# Designing an antibody Fv against the protease Prp

Target, ribosomal processing cysteine protease Prp (residues unprefixed): MIKIKYHYTDDFRRKGFTIKGHADFAPIGQDIVCSAVTSNAIGVINSLDRLAKVKFDSVIGQEGFIECLVHEESLNEKTDLLLEHFELTMKSIQKDYRNNIKILKK

Starting Fv (heavy chain H:, light chain L:, each numbered sequentially): VH: EVKLLESGGGLVQPGGSLKLSCAASGFDFDLYPMNWVRQAPGKGLEWIGEIDSDGEEINYTPSLKDKFIISRDNAKNTLYLQMIKVRSEDTALYYCVRLDDIDDQFDSWGQGTLVTVSA VL: QAVVTQESALTTSPGETVTLTCRSSTGAIKRGHSVNWVQEKPDHLFTGLIGGTDIRIPGVPARFSGSLIGDKAALTITGAQTEDEAIYFCALSGSGVWVFGGGTKLTVL

A model of the two together, with the target as the first chain:
């Protein structure tokens, strides 16, 4: 199961996400659920870098680990849009693969 | 059709204990967080707590966490509320509520079971 | 813990647009929070309307919509009907704990 946690500022502005685990839908290398989650996460990271041009920290690790944290001083309407877009996309995937993705509590 | 049926309400003396049940049907119970909500006579709604789909995380209204224990049995499609050392202010209708956590929707409500705490 | 405040009562007429609001004592309600709207009809009949702040629960009439307006959450009924006479509760969550407002009694005359 892929576990996703969203990160917020103290006043509940979106600032990032952490992804852990495997979807367990298919073998590694053939898992379309893992591929969809990873592709969208990397797309958001690249968009934060190239389109929003904000300061953030990211880690793309082993075992499906991805973390992205925008520096609070860089948060703006573009980061709000990109991070909410990621959440909407993850929810859309989760509707079709409810057993494979869990959103952790805020 | 989603159905939530609460039971186990009744008359209880102050200081007593009571365990409420909610029988769920018409959906995959083990995929949904479940909630308890109460309404005292002539009052609004008070959220008691939520247990996640696999039972690993339980959250309570902070002032209520020593009064209630939420549990679930996914094999029996049943949600539970254990009430501890009840007081007169615990007199209420107790509702079982399903959360669709994809869109954070309280989308199904039971009819409620009445608990009356009488001195 | 937050205190969630709603109008105690509002009156509207059939066909009019009415907006109910939900305010938090801890500050502005943001898109990072989550808001539910629930309808109570006699006798203690509860129906979910909106969750995730602005997402209509399947089967709820399209005249019900949720939004954020300024620092508040809002439920808008566009073209109110007589059967919309009810008590409406909002619930707010930001950290896995839900807080209900006191409820708004809507009268449709």

All structures and binding outcomes here are computed predictions, untested by experiment.

## H:Pro33Phe, H:Asp103Ala, L:Gly32Asp, L:Ser95His

Are these changes predicted to weaken binding?

Result: Yes, greatly. The candidate has no reliable pose, so its contacts are unknown. In the starting design, H:Asp103 forms a salt bridge with Lys95 and the L:Gly32 backbone hydrogen-bonds to Lys106. Alanine cannot keep that bridge, and the three larger side chains may crowd the loops.

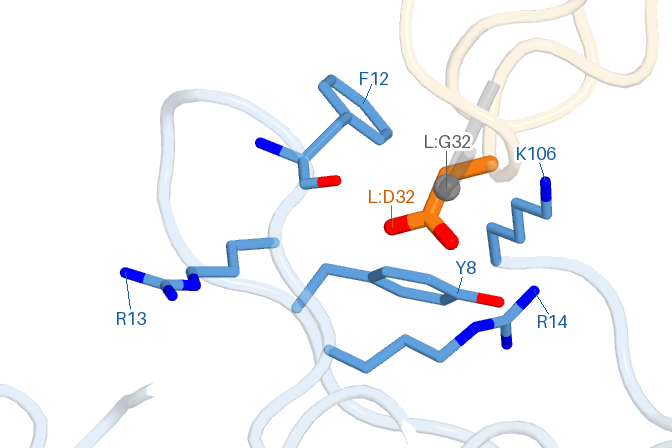
L:Gly32Asp laid onto the earlier pose near Phe12, Arg14 and Lys106, with the old side chain gray, the new one orange and target residues blue. Here and below, any dashes link polar atoms that lie close in one sampled model; a bond that most other predictions lack is treated as absent in the text.

## H:Tyr32Leu, H:Asp54Gln, H:Leu99Val, L:Gly32Leu

Is predicted binding weaker or stronger with these changes?

Result: Much weaker. Again no dependable pose emerges. The changes remove the H:Tyr32 ring that rests against Arg98 and the H:Asp54 charge that pairs with Lys102. L:Gly32 also gains a side chain again, perhaps where there is little room.

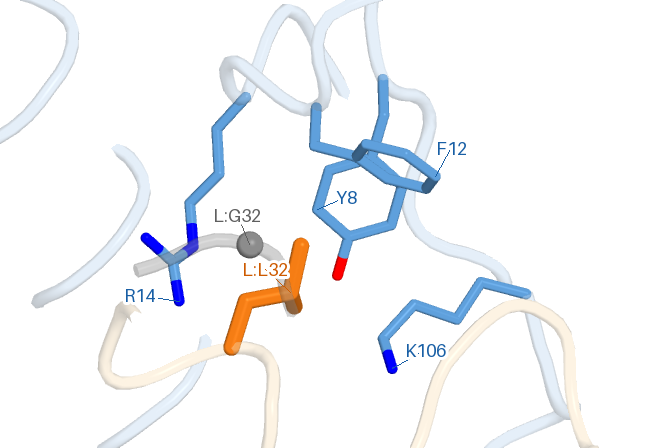
L:Gly32Leu with Tyr8, Phe12, Arg14 and Lys106.

## H:Leu99His, H:Asp100Thr, H:Ile102Val, H:Asp103Glu

Do these changes leave the target more firmly bound in the model?

Result: No, far less firmly. The binder cannot be placed with confidence. All four sit in CDR-H3, where H:Asp100 pairs with Arg98 and H:Ile102 lies against the helix bearing Lys91, Gln94 and Lys95. Together they may reshape the loop.

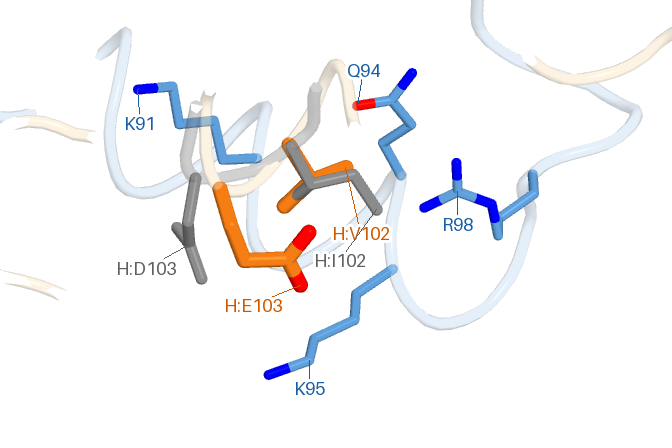
H:Ile102Val and H:Asp103Glu with Lys91, Gln94, Lys95 and Arg98.

## H:Ser53Gln, H:Ile102Val, L:Ser93Glu

Does this candidate improve predicted binding?

Result: Yes, and it becomes the running best. L:Glu93 bridges to Lys106 where serine had no steady contact, and H:Gln53 grazes Lys102. The smaller H:Val102 still packs against Lys91, Gln94 and Lys95, but loses Arg98 and a backbone hydrogen bond to Lys91.

Elsewhere, H:Glu56 pairs with Lys3 and H:Asp101 hydrogen-bonds to Gln94, while H:Asp103 releases Lys95. Added acid plausibly suits this lysine-rich surface, though no change is tested alone.

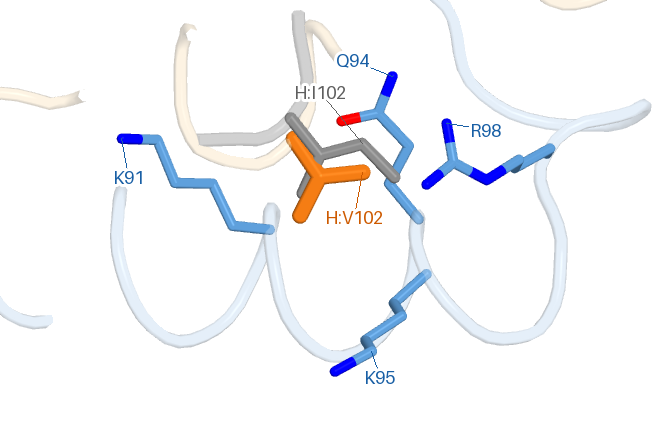
H:Ile102Val with Lys91, Gln94, Lys95 and Arg98.

## H:Leu31Asn, H:Asp103Pro, L:Ser34His

Are these changes expected to weaken binding?

Result: Yes, by a wide margin. H:Asn31 hydrogen-bonds to Arg98 in place of leucine's packing against Arg98 and Asn99, and L:His34 hydrogen-bonds to Arg14 and Glu87. However, the pose shifts and the H:Glu56 bridge to Lys3 breaks. Proline may distort CDR-H3, and the new bonds apparently fail to compensate.

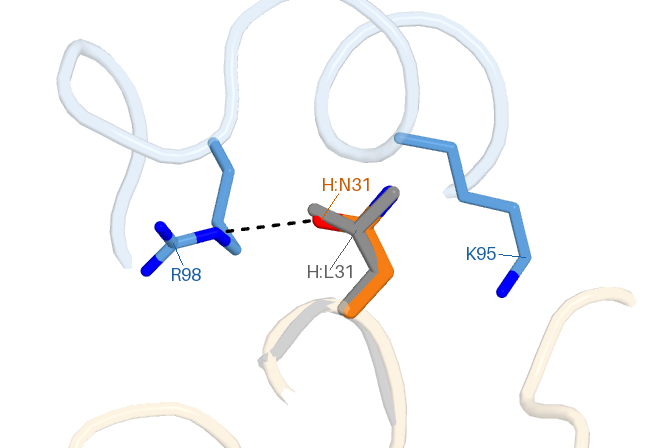
H:Leu31Asn with Lys95 and Arg98, the old binder laid onto the new pose.

## H:Asp54Asn, H:Asp103Asn, L:Ser95Asp

Weaker or stronger: the modelled binding of this candidate?

Result: Far weaker. No trustworthy pose is found. Asparagine keeps aspartate's shape without its charge, so H:Asn54 cannot form the salt bridge to Lys102. That may matter, although the other two positions, which only brushed the target, could affect loop shape.

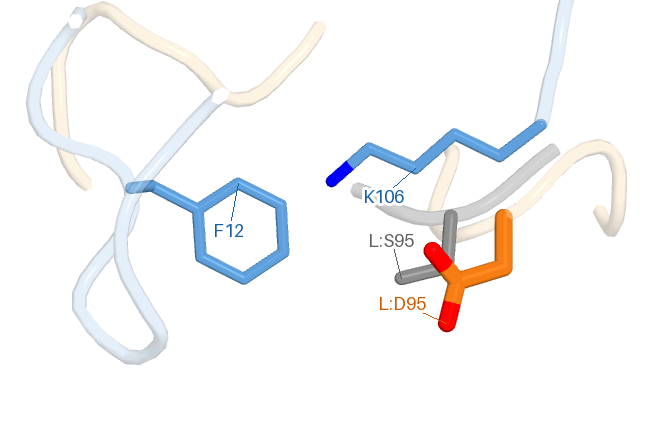
L:Ser95Asp with Phe12 and Lys106.

## H:Tyr32Asn, H:Glu57Asp, H:Leu99Ile

Is the target predicted to be held more firmly than by the running best?

Result: No, less firmly. H:Asn32 only skims Arg98, where tyrosine packed, and the shorter H:Asp57 gives up packing against Lys105. H:Asp103 regains Lys95, but the bridges from H:Glu56 to Lys3 and H:Asp100 to Arg98 disappear. Lost reach is a possible cause.

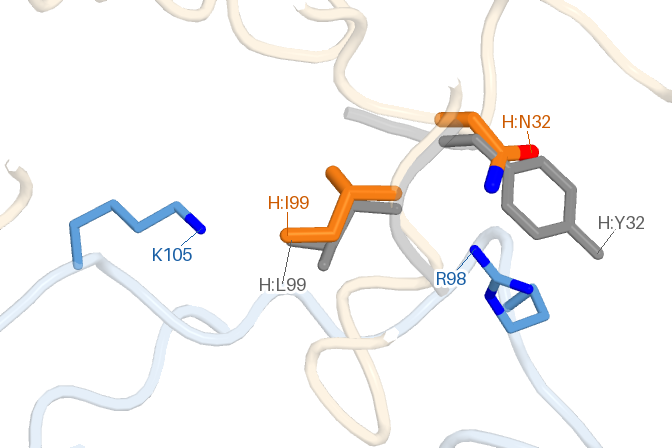
H:Tyr32Asn and H:Leu99Ile with Arg98 and Lys105.

## H:Asp52Ser, H:Glu57Ile, H:Asp100Ile, L:Ser34Gln

Does this candidate represent a predicted improvement?

Result: No, a large regression. Its pose is uncertain. Three acids vanish: H:Asp52 paired with Lys102, H:Glu57 lay against Lys105, and H:Asp100 paired with Arg98. So much lost negative charge probably suits this basic surface poorly.

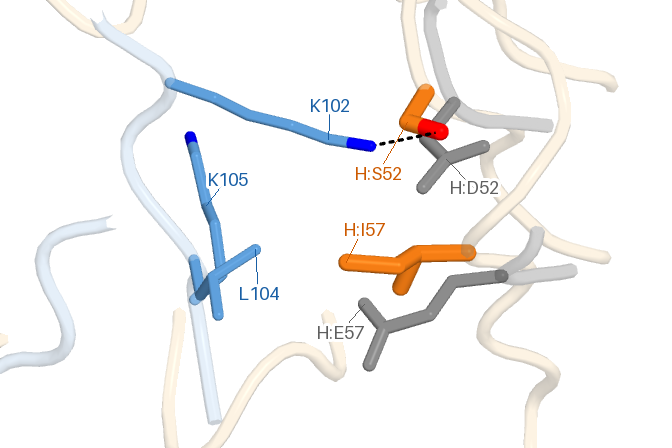
H:Glu57Ile and H:Asp52Ser with Lys102, Leu104 and Lys105.

## H:Glu56Arg, L:Arg31Tyr, L:Ser95Arg

Do these changes weaken binding in the model?

Result: Yes, severely. Reversing the charge at H:Glu56 removes its bridge to Lys3. L:Tyr31 loses arginine's bridge to Glu84 and its backbone hydrogen bond to Arg14. L:Arg95 packs against Phe12, which seems a poor exchange for those charge pairs.

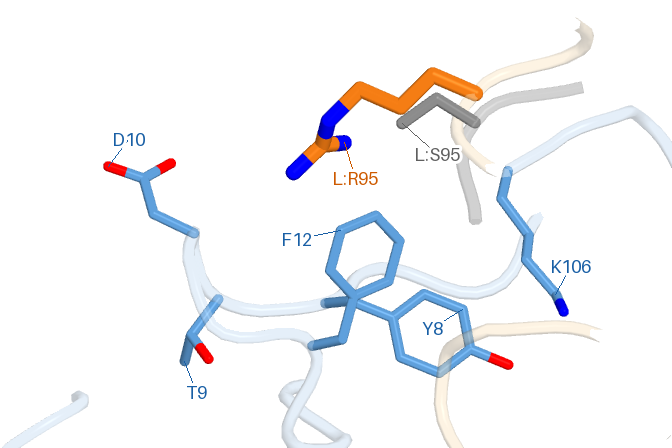
L:Ser95Arg with Tyr8, Asp10, Phe12 and Lys106.

## H:Gln53Glu, L:Gly32His, L:Gly94Gln

Is binding expected to be weaker or stronger with these changes?

Result: Much weaker. The model settles on no reliable pose, even though an acid near Lys102 looks reasonable. Aspartate, leucine and histidine at L:Gly32 have each accompanied this failure, suggesting a need for glycine's small size or flexibility.

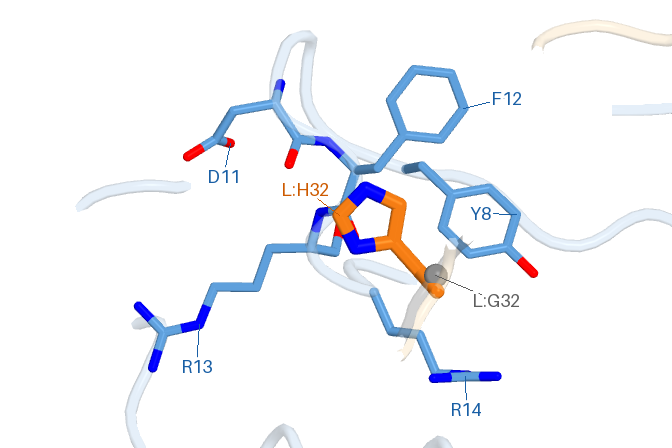
L:Gly32His laid onto the earlier pose near Asp11, Phe12, Arg13 and Arg14.

## H:Asp104Asn, L:Lys30Arg, L:His33Gln

Do these changes give a firmer predicted hold on the target?

Result: Yes, firmer, making this the running best. H:Asn104 hydrogen-bonds to Lys105, where aspartate had no steady contact. L:Arg30 replaces a glancing lysine, bridging to Asp11, bonding to its backbone and packing along Asp11 to Arg13, despite Arg13's like charge. L:Gln33 keeps the Phe12 contact.

In CDR-H2, H:Gln53 and H:Glu56 now engage Lys102. These gains seem to outweigh the lost Lys106 bonds from L:Gly32 and L:Glu93.

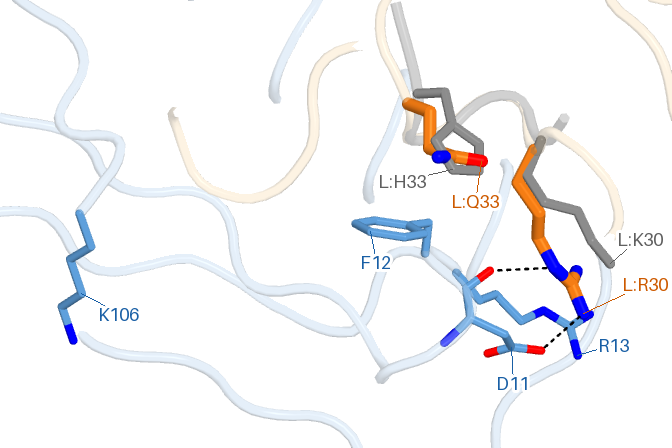
L:Lys30Arg and L:His33Gln with Asp11, Phe12, Arg13 and Lys106.

## H:Val102Ile, L:Arg30Lys, L:Gln33His

Does restoring these starting residues improve predicted binding?

Result: No, it is a regression. H:Ile102 reaches Arg98 again, but H:Asp101 loses its bond to Gln94, and CDR-H2 loses packing against Lys3 and Leu104. L:Lys30 keeps only the Asp11 bridge, while L:His33 still meets Phe12. The larger isoleucine may alter how the heavy chain sits.

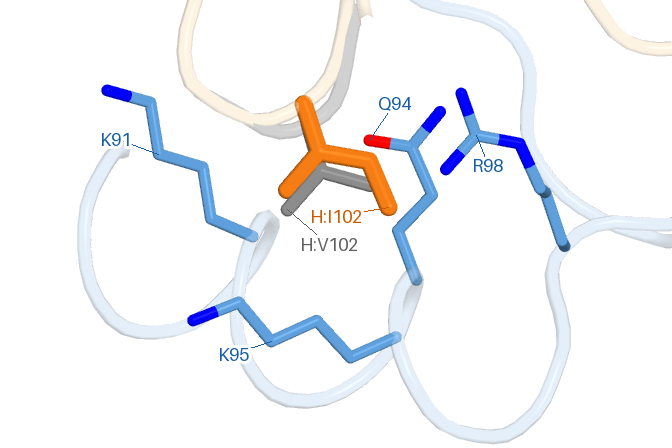
H:Val102Ile with Lys91, Gln94, Lys95 and Arg98.

## H:Val102Leu, L:Arg31Gln, L:Gly94Val

Are these changes predicted to weaken binding?

Result: Yes, sharply. Neutral L:Gln31 loses the Glu84 bridge and makes no lasting contact. H:Leu102 reaches Arg98 and L:Val94 packs against Phe12, but CDR-H2 again loses packing against Lys3 and Leu104. The missing arginine is a plausible contributor.

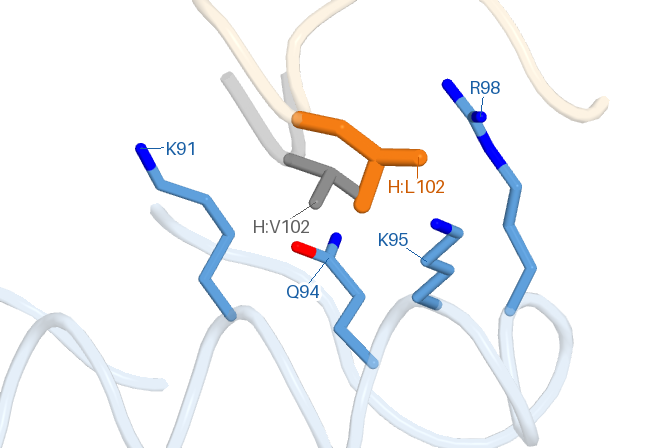
H:Val102Leu with Lys91, Gln94, Lys95 and Arg98.

## H:Asp52Ser, H:Asn104Ser, L:Arg31Ser

Weaker or stronger: predicted binding with these serines?

Result: Far weaker. Serine is short and uncharged, and the bridges from H:Asp52 to Lys102 and L:Arg31 to Glu84 both go, as does the H:Asn104 bond to Lys105. L:Ser31 hydrogen-bonds to Arg14, apparently too little to compensate.

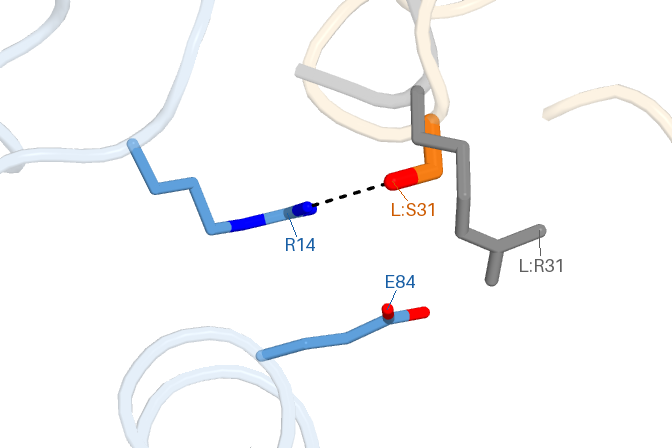
L:Arg31Ser with Arg14 and Glu84.

## H:Gln53Ser, H:Val102Ile, L:Arg30Lys

Do these reversions leave the target more firmly bound in the model?

Result: No, much less firmly. H:Ser53 only grazes Lys102, where glutamine packed, and L:Lys30 covers less of the Asp11 loop than arginine. H:Ile102 regains Arg98 and the backbone bond to Lys91, yet the H:Asp101 bond to Gln94 disappears again.

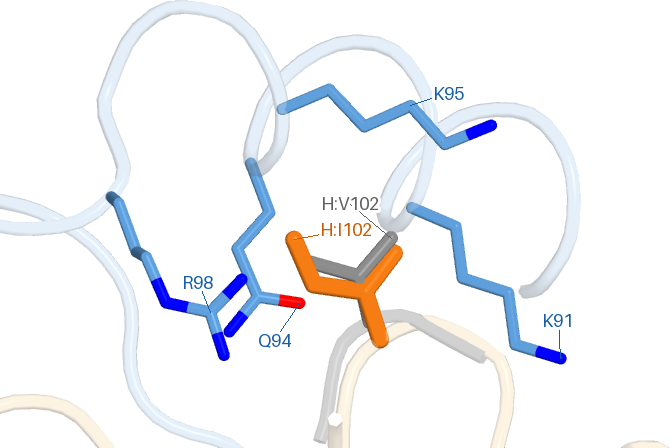
H:Val102Ile beside Lys91, Gln94, Lys95 and Arg98.

## H:Gln53Ser, L:Arg30Lys, L:Gln33His

Is this candidate a predicted improvement?

Result: No, a large regression. Packing against Lys102, Lys3 and Leu104 fades even with H:Val102 retained, and L:Lys30 keeps only its Asp11 bridge. Both reversion sets containing H:Gln53Ser fare worse against the running best than the set without it, suggesting that glutamine's reach helps.

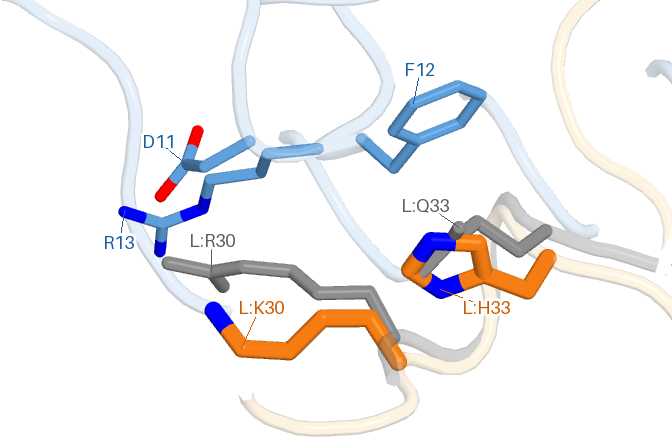
L:Arg30Lys and L:Gln33His with Asp11, Phe12 and Arg13.

## H:Asp100Asn, H:Asp101Gln, L:Arg30Gly, L:Gly94Leu

Are these changes expected to weaken binding?

Result: No, they strengthen it, giving a new running best. The longer H:Gln101 keeps the Gln94 bond, packs against Ile103 and hydrogen-bonds to its backbone. L:Leu94 packs against Phe12, which glycine only brushed, and L:Arg31 regains its backbone bond to Arg14.

Meanwhile, H:Asn100 gives up the Arg98 bridge, H:Tyr32 stops packing there, and L:Gly30 loses all of arginine's contacts. Those interactions appear dispensable here, perhaps offset by the new packing and backbone bonds.

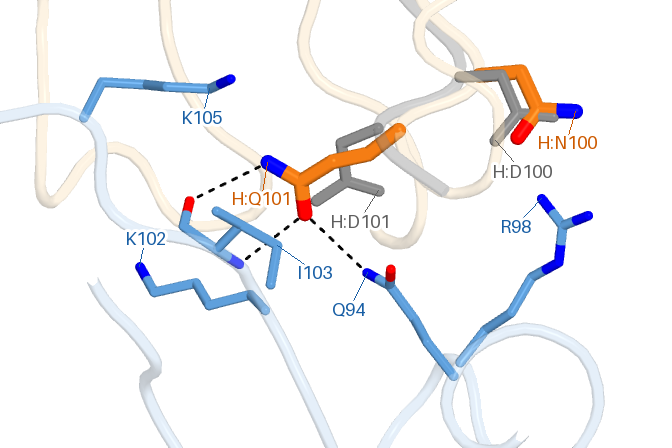
H:Asp101Gln and H:Asp100Asn with Gln94, Arg98, Lys102, Ile103 and Lys105.

## The final design

The last candidate is the overall best, with a confidently modelled interface and far better predicted binding than the start. It carries H:Ser53Gln, H:Asp100Asn, H:Asp101Gln, H:Ile102Val, H:Asp104Asn, L:Lys30Gly, L:His33Gln, L:Ser93Glu and L:Gly94Leu.

Final sequence: VH: EVKLLESGGGLVQPGGSLKLSCAASGFDFDLYPMNWVRQAPGKGLEWIGEIDQDGEEINYTPSLKDKFIISRDNAKNTLYLQMIKVRSEDTALYYCVRLNQVDNQFDSWGQGTLVTVSA VL: QAVVTQESALTTSPGETVTLTCRSSTGAIGRGQSVNWVQEKPDHLFTGLIGGTDIRIPGVPARFSGSLIGDKAALTITGAQTEDEAIYFCALELSGVWVFGGGTKLTVL

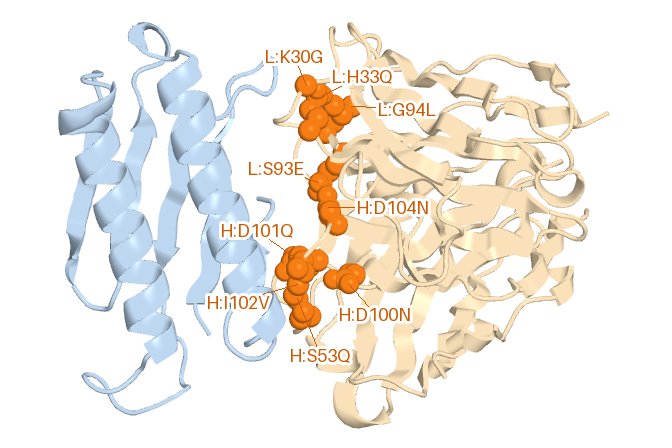
The whole final complex, with the target pale blue, the binder pale orange and side chains that differ from the start as orange spheres.

## What this target wants

The predictions favor acids facing the target's lysines: H:Asp52, H:Asp54 and H:Glu56 around Lys102 and Lys3, H:Glu57 along Leu104 to Lys106, and L:Glu93 at Lys105. Glu84 calls for the opposite charge, supplied by L:Arg31.

They also favor long, neutral polar side chains, with H:Gln53 at Lys102 and H:Gln101 at Gln94 and Ile103. Nonpolar packing comes from compact H:Val102 on the helix, H:Leu31 against Arg98 and Asn99, and L:Leu94 beside L:Gln33 at Phe12.

The predictions discourage removing the CDR-H2 acids, enlarging H:Val102, or replacing L:Arg31, L:Gly32, L:Ser95, H:Leu99 or H:Asp103. Salt bridges to Asp11 and Arg98 appear optional. Because every candidate combines several changes, each single-position preference remains an inference.